# Reading a minibinder's interface with a YwqJ-like deaminase

The target is a YwqJ-like deaminase from Actinomycetes, possibly a single domain of it.

Target sequence: MITREEAQRFAEQWVARGAPPGAALRAAVHEFDLGYVVWPQDPPGAPPLLGAGRGVIDKETGELSVFPSVPVDVVVEQYRQRRAQNPPPPRTFDPAAELRRDLRRKAAPATVAHLTVGGRLLRVRSKKGDGELNHHPLVREFLEALPVEYRERGYDRCAEAVALSDALHEEDARRRAAGLPPITLEEARTGFFRGANVVTYRVREPGDPVGGQDGPPCLSCLLLLRHFGFELSLPQEG

Starting binder sequence: MSLREKIRRYLASPNYRIGRGRGAAEEAAKLPRKDPDVPVTPEELRLQREVQREMDEVLDEFEREPAR

In silico complex, binder last:
């Protein structure tokens, strides 16, 4: 089984891959019966992170699963349900070796997005592979309608799309709990994203000489951001 | 020059920001992301306006279609 010390080391590697240039992020680890919930630890004196995402390291299999930035106890319960529905096969493999392979296999998220919204910070990664995206309807509908000439490779898997989608999912969850209808595009453009900011950079990987450098959005993601009212800007003359 | 090429040139600037309204630059400045002490050039200002205008033209064209 994966030990807490092993989980801490792997969580530090996973978190470091999303760190901005020159930053050293630490990992928080919460142990439960099936594994470990892991996430980037807030920097000292910074506002709490929203949308940072949670990882779950399975003690028995070494599998790393990614969850939205919901409370840790919610992640634990969701993971127990998934595990009960998909019990692990009998095995003879080394779970620590499997986790290392899984981290390497998932190593090529091209970017990480930091989205500030409502004074809070979401940190999300691009999603590699063919896994289900579950984008918020406002994001999904725009991307599905985007004409082919504006579609970059992997346009629906970029960190910017994931960040916008996760933020909107969190808002819809809040609205549902309050008995309100889902957010509309107009509400998103004029209210929810007011004052928001997005910064992207490349994922840090062991041995990657460009990890942590600026990772600007592609044409598809710029059009998506503009659709939600984001603007290109430059700093004032200094 | 195509929109794609203009975007590439604009995003090569160490100074670009992407935000929504008042306060976006202040929030971005709290993050140690980019720290080039490089002045903004007139070409960068022109590209910023051209890219934004052309993106709006693209969005206006296909967002006005009733059968989205």
């Amino acid at each position: 089984m994966i030990t807490r010390e092993e989980a801490q080391r792997f969580a530090e590697q996973w978190v470091a891959r999303g760190a901005p240039p020159g930053a050293a992020l630490r990992a928080a680890v919460h142990e439960f019966d099936l594994g470990y919930v892991v996430w980037p630890q807030d920097p000292p004196g910074a506002p709490p992170l929203l949308g940072a995402g949670r990882g779950v390291i399975d003690k028995e299999t070494g599998e790393l699963s990614v969850f939205p930035s919901v409370p840790v106890d919610v992640v634990v319960e969701q993971y127990r349900q998934r595990r009960a529905q998909n019990p692990p096969p009998p095995r003879t493999f080394d779970p620590a070796a499997e986790l290392r392979r899984d981290l390497r296999r998932k190593a090529a998220p091209a970017t990480v997005a930091h989205l500030t919204v409502g004074g809070r910070l979401l940190r999300v990664r691009s999603k590699k592979g063919d896994g289900e995206l579950n984008h918020h309807p406002l994001v999904r509908e725009f991307l599905e309608a985007l004409p082919v000439e504006y579609r970059e490779r992997g346009y629906d898997r970029c960190a910017e799309a994931v960040a916008l989608s996760d933020a909107l999912h969190e808002e819809d969850a809040r609205r549902r709990a309050a008995g309100l209808p889902p957010i509309t595009l107009e509400e998103a453009r004029t209210g929810f994203f007011r004052g928001a900011n997005v910064v992207t950079y490349r994922v840090r990987e062991p041995g990657d000489p460009v990890g942590g450098q600026d990772g600007p959005p592609c044409l598809s993601c710029l059009l998506l951001l503009r659709h939600f009212g984001f603007e290109l800007s430059l700093p004032q003359e200094g | 020059m195509s929109l794609r090429e203009k975007i590439r040139r604009y995003l090569a600037s160490p100074n670009y920001r992407i935000g929504r309204g008042r306060g976006a630059a202040e929030e971005a400045a709290k993050l140690p992301r980019k720290d080039p002490d490089v002045p903004v050039t007139p070409e960068e200002l022109r590209l910023q306006r051209e890219v934004q205008r052309e993106m709006d033209e693209v969005l206006d064209e296909f967002e006005r279609e009733p059968a989205r």

Every structure and outcome here is a computed view of the interface, not a laboratory measurement.

## The binder's strand and helix 2

Problem: What happens to affinity when Glu27 to Gln is introduced into the binder's helix 2?

Solution: Predicted affinity holds about steady. Both side chains rest against target Thr116, and glutamine also reaches target Asn197, so the negative charge seems dispensable. The starting design remains the template, the running best on which each mutant is built and judged.

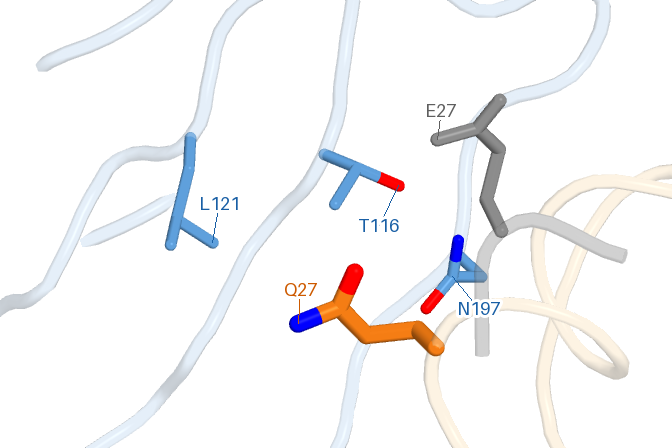
Glu27 to Gln, with the old side chain gray, the new one orange, and target Thr116, Leu121 and Asn197 blue. Each close-up shows one of several predicted models, with close polar atoms joined by dashes; the text goes by what most predictions agree on, which may be fewer bonds.

Problem: A quick check on Arg20 to Gly, in the binder's strand: gain, loss or wash?

Solution: A large predicted gain, and this mutant becomes the template. Glycine gives up arginine's side-chain contacts with target Arg189, Phe193, Gly229 and Phe230, but keeps the backbone hydrogen bonds to target Gly195 and Ala196. New backbone bonds link binder Gly21 to target Gly229, and binder Gly23 and Ala24 to target Glu231. Small, flexible glycine probably lets the following turn settle against the target.

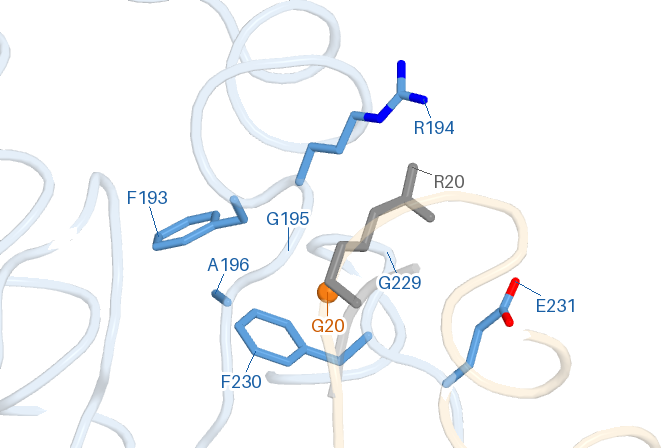
Arg20 to Gly, near target Phe193, Gly195, Ala196, Gly229 and Glu231.

Problem: Would Gly20 to Trp compromise the binder's hold?

Solution: Yes, the modelled hold weakens, so Gly20 stays. Tryptophan lies across a broad target patch including Arg189, Phe193 and Arg194. However, the backbone bond to target Gly195 goes, as do those from binder Gly23 and Ala24 to target Glu231. The added packing apparently cannot repay the disturbed backbone.

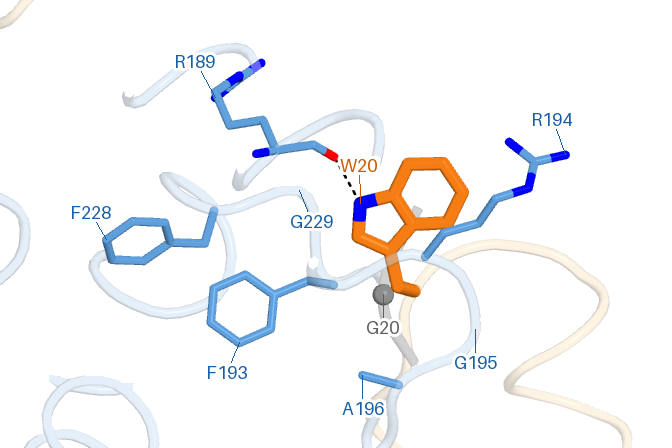
Gly20 to Trp, near target Arg189, Phe193, Arg194 and Gly195.

Problem: Which way does binding move with Ala24 to Val in helix 2, plus Glu63 to Tyr in helix 3?

Solution: Predicted binding moves downward, and neither edit is kept. Valine loses alanine's backbone bond to target Glu231 and only grazes that residue. Tyrosine retains glutamate's hydrogen bond to target His227 and adds packing there. A branched valine may crowd the turn, though the pairing prevents blaming either edit alone.

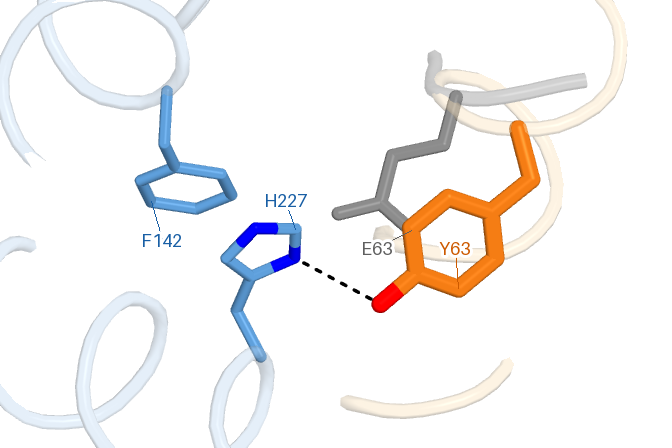
Glu63 to Tyr, near target Phe142 and His227.

## Polar contacts along helix 3 and the strand

Problem: After Gln52 to Lys in the binder's helix 3, does binding go down?

Solution: Yes, predicted binding drops steeply, and the template stands. Glutamine lies against target Arg226 and Glu231 and hydrogen-bonds to the backbone of target Leu232. Lysine merely brushes that leucine, and binder residues 23 to 25 lose their bonds to target Glu231. The neutral amide likely offers a bonding geometry that lysine cannot copy.

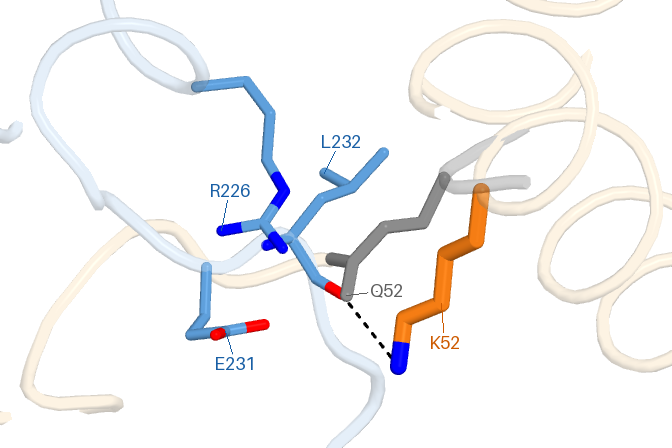
Gln52 to Lys, near target Arg226, Glu231 and Leu232.

Problem: What is the net effect of Asp56 to Lys, one turn along the same helix?

Solution: A large net loss in predicted binding, so Asp56 stays. Aspartate forms a salt bridge with target Arg226, which lysine hardly contacts. Replacing an attractive charge pair with two positive charges is the likely cost.

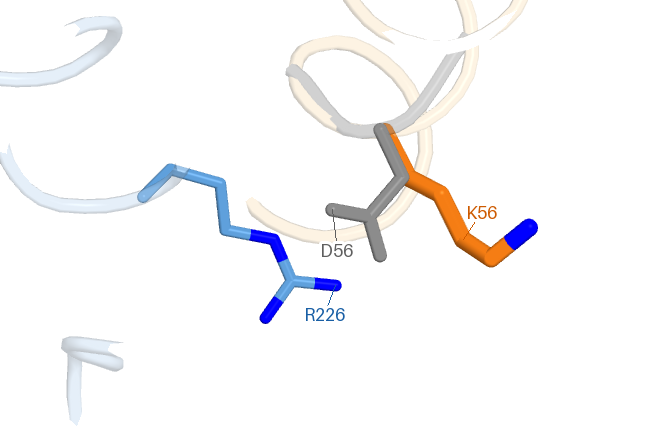
Asp56 to Lys, shown with target Arg226.

Problem: How does affinity respond to Arg17 to Asn in the binder's strand?

Solution: Predicted affinity falls, and the edit is dropped. Backbone pairing with target Ser233 survives, but binder Gly23 and Ala24 lose their bonds to target Glu231. Asparagine generally suits strands less well, although the local contacts do not clearly explain the loss.

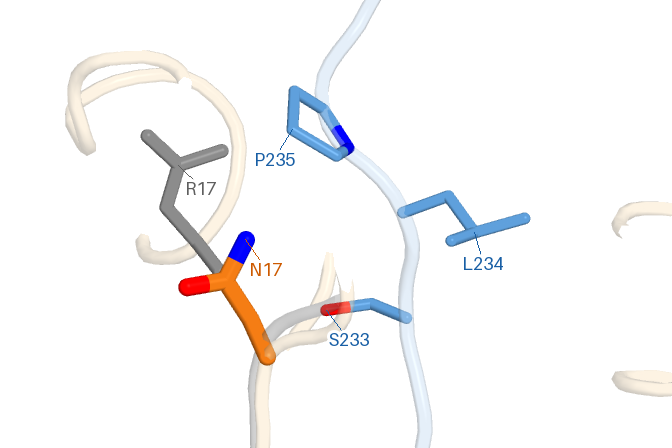
Arg17 to Asn, near target Ser233, Leu234 and Pro235.

Problem: Asp56 to Glu together with Leu59 to Tyr, both in helix 3: gain, loss or wash?

Solution: A large predicted loss, so the template is unchanged. Glutamate preserves the salt bridge to target Arg226. Tyrosine adds hydrogen bonds to target Arg189 and His227 but gives up leucine's contact with target Leu223. The larger side chains may seat the helix less well, but their effects cannot be separated.

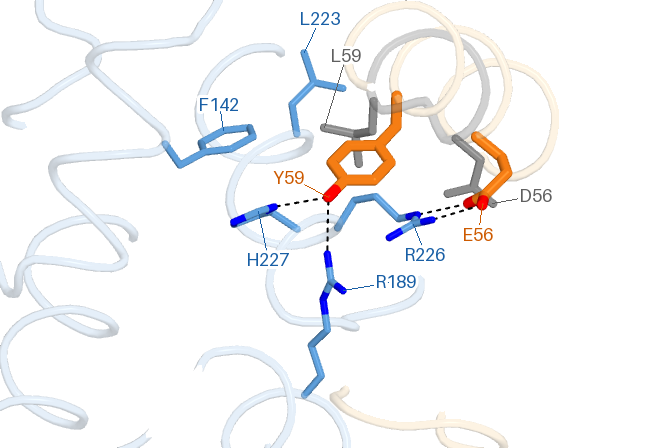
Leu59 to Tyr and Asp56 to Glu, near target Phe142, Arg189, Leu223, Arg226 and His227.

Problem: Is Gly20 to Ala, back in the strand, likely to loosen the binder's grip?

Solution: Yes, a looser grip is predicted, and glycine stays. Alanine keeps the backbone bonds to target Gly195 and Ala196 and touches target Phe193 and Phe230. Yet binder Gly23 and Ala24 lack their bonds to target Glu231, just as with arginine or tryptophan here. Even a methyl group seems too much for this turn.

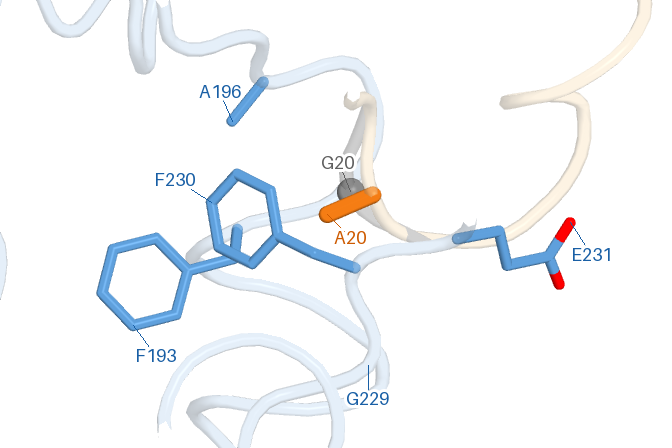
Gly20 to Ala, near target Phe193, Ala196, Phe230 and Glu231.

## Around target Phe142 and Leu232

Problem: In which direction does binding shift with Phe62 to Met and Pro66 to Arg, at the end of helix 3?

Solution: Upward: predicted binding improves, and both edits join the template. Methionine covers the same nonpolar target patch as phenylalanine: Phe142, Ala145, Leu146 and Pro147. Binder position 66 has no lasting target contact either way. Methionine may fit more easily, or removing proline may steady the helix, but the contacts do not settle it.

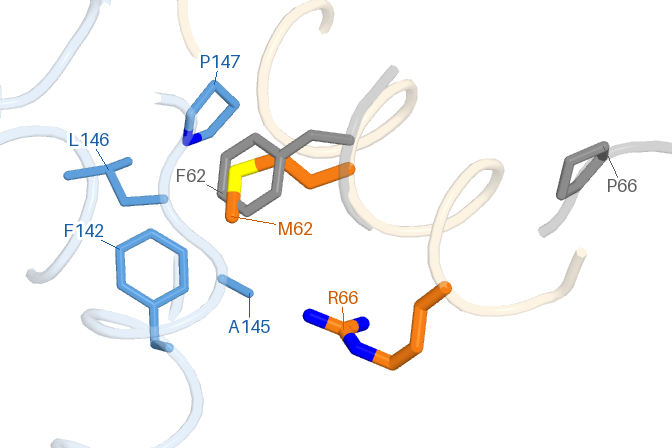
Phe62 to Met and Pro66 to Arg, shown with target Phe142, Ala145, Leu146 and Pro147.

Problem: Does binding go down after Gln52 to Met in helix 3?

Solution: Yes, predicted binding falls sharply, so Gln52 stays. Methionine packs against target Arg226, Glu231 and Leu232 but loses the hydrogen bond to that leucine's backbone. Binder residues 23 to 25 again lose their bonds to target Glu231. Together with the lysine mutant, this suggests that the amide matters more than filling the space.

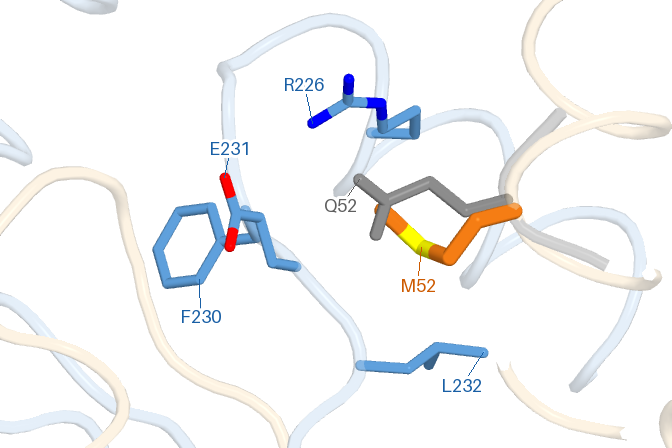
Gln52 to Met, near target Arg226, Phe230, Glu231 and Leu232.

Problem: What is the net effect of giving the template Tyr10 to Val, in helix 1?

Solution: A net gain in predicted binding, and Val10 is carried forward. Valine loses tyrosine's hydrogen bond to the backbone of target Ser233 but still meets target Leu232 and Leu234. Binder Leu11 and Tyr16 now reach target Leu232, while binder Val51 and Met55 lose touch with it. The smaller side chain may allow better packing around that leucine.

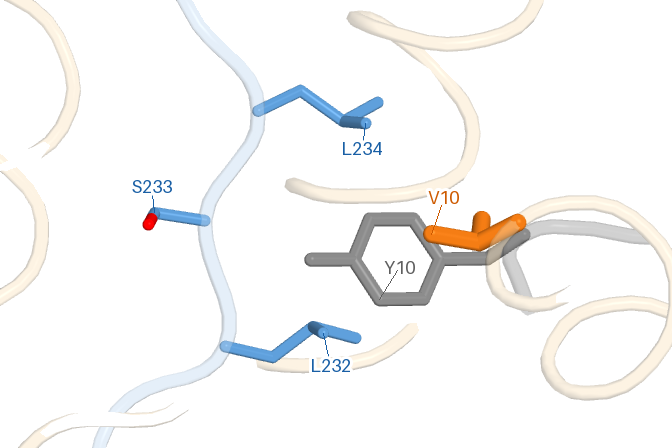
Tyr10 to Val, near target Leu232, Ser233 and Leu234.

## Nonpolar packing by the strand and helices

Problem: What happens to affinity when the binder's strand takes both Arg17 to Asn and Ile18 to Asp?

Solution: Predicted affinity falls a long way, and neither edit is kept. Isoleucine nestles among target Val198, Pro217, Leu225 and Phe230, whereas aspartate only skims target Thr200. The binder shifts, losing backbone pairing with target Val198, Glu231 and Ser233. Arg17 to Asn alone costs less on an earlier template, so placing a charge at this greasy site probably adds to the damage.

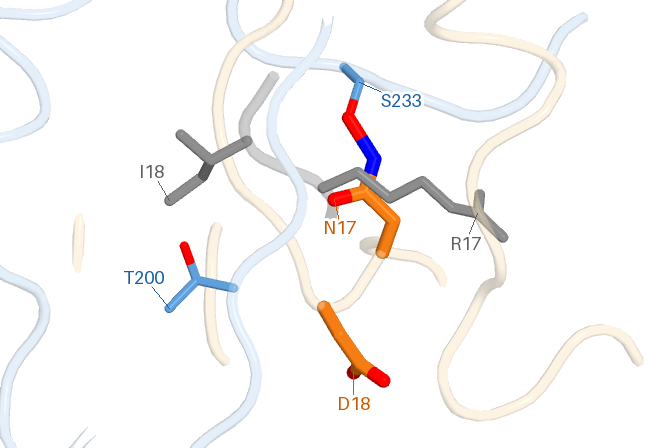
Ile18 to Asp and Arg17 to Asn, with the old binder overlaid on the new pose beside target Thr200 and Ser233.

Problem: Is Gln48 to Val, in helix 3, a gain, a loss or a wash?

Solution: Roughly a wash in the prediction, so the template keeps Gln48. Valine preserves the packing against target Leu232, Ser233 and Leu234 without glutamine's hydrogen bond to the Leu232 backbone. That bond appears more expendable than the one from binder Gln52.

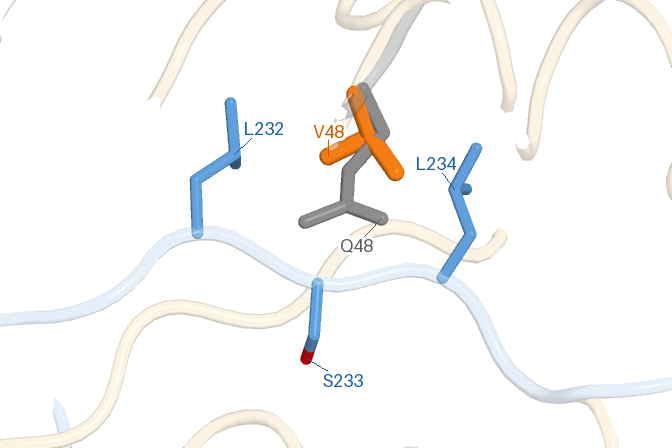
Gln48 to Val, near target Leu232, Ser233 and Leu234.

Problem: Would Leu11 to Trp, in helix 1, compromise the binder's hold?

Solution: Yes, the predicted hold is much weaker, and Leu11 stays. Leucine fits against target Pro216, Pro217 and Leu232. Tryptophan loses the Pro217 contact, and binder Gln48 parts from target Leu234. The rigid ring system is probably too bulky for this space.

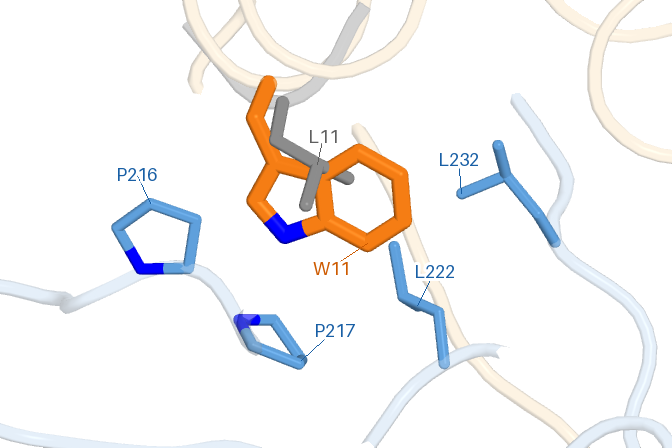
Leu11 to Trp, near target Pro216, Pro217, Leu222 and Leu232.

Problem: Which way does binding move for the Met62 to Ile mutant in helix 3?

Solution: Predicted binding shows no clear change, so Met62 remains. Isoleucine keeps contact with target Phe142 and Pro147 but no longer reaches target Ala145 and Leu146. Partial coverage of this nonpolar patch seems sufficient.

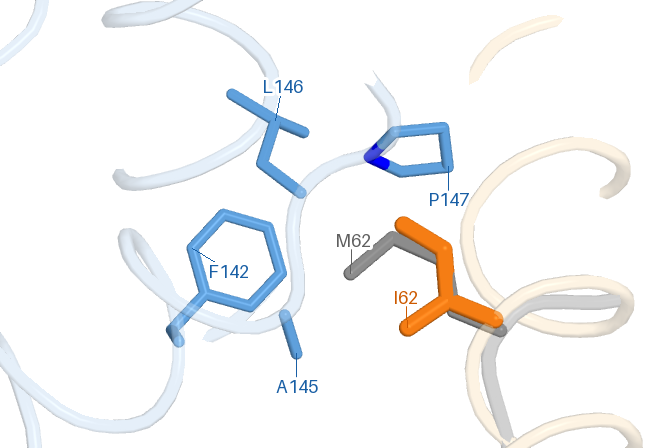
Met62 to Ile, near target Phe142, Ala145, Leu146 and Pro147.

## The binder's loops beside target Pro235

Problem: After Asn15 to Lys, in the loop before the binder's strand, does binding go down?

Solution: Yes, predicted binding goes far down, and Asn15 stays. Asparagine sits against target Pro235, while lysine makes only glancing contact with target residues 233 to 235. Binder Arg33 also leaves that proline, and binder Ala29 loses its backbone bond to target Gln236. Compact asparagine may help organize this corner of the interface.

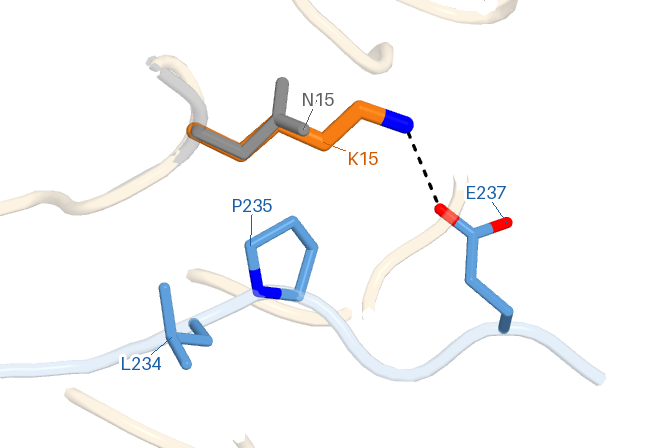
Asn15 to Lys, near target Leu234, Pro235 and Glu237.

Problem: What net effect does Arg33 to Pro have in the loop after helix 2?

Solution: Essentially none is predicted, and the template keeps Arg33. Both residues lean on target Pro235, suggesting that this contact needs neither a positive charge nor a long side chain.

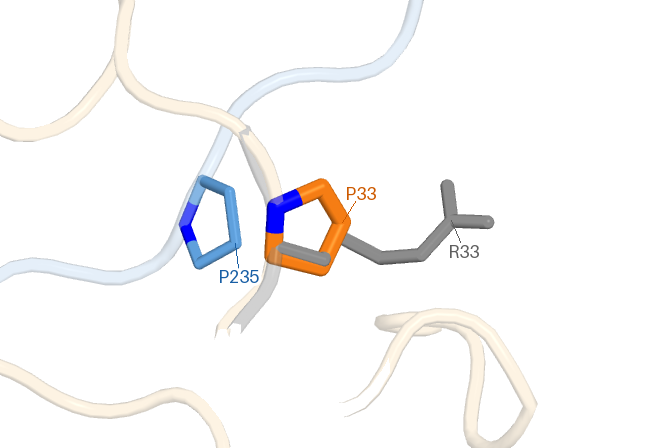
Arg33 to Pro, beside target Pro235.

## The whole interface

The best design in the series carries Tyr10 to Val, Arg20 to Gly, Phe62 to Met and Pro66 to Arg. It ranks far above the start, and its interface is predicted with confidence.

Final binder sequence: MSLREKIRRVLASPNYRIGGGRGAAEEAAKLPRKDPDVPVTPEELRLQREVQREMDEVLDEMERERAR

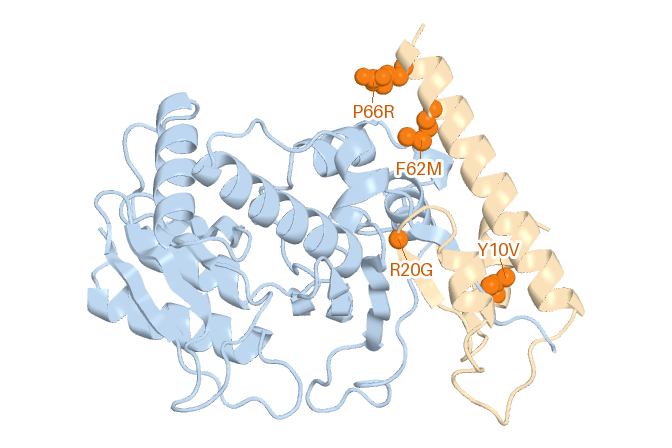
The final complex, with the target pale blue, the binder pale orange, and side chains that differ from the start as orange spheres.

The predictions favor a binder strand that pairs its backbone with target Gly195, Ala196 and Val198 on one side, and target Glu231 and Ser233 on the other. In that strand they prefer arginine over asparagine at 17, nonpolar isoleucine at 18 and glycine at 20, which appears to let the following turn bond to target Glu231.

On the binder's helices, they favor modest nonpolar side chains at 10 and 11, the amide of Gln52 facing the backbone of target Leu232, and the negative charge of Asp56 facing target Arg226. Binder Leu59, with methionine or isoleucine at 62, covers the patch around target Phe142. Binder Asn15 is worth keeping beside target Pro235, while binder positions 27, 33 and 48 tolerate the substitutions tried.

The predictions argue against any side chain at binder position 20, bulky rings at 10 or 11, lysine at 15, 52 or 56, methionine at 52, and probably a charge at 18. Extra side-chain packing tends to be a poor trade when it costs the hydrogen bonds that anchor either protein's backbone.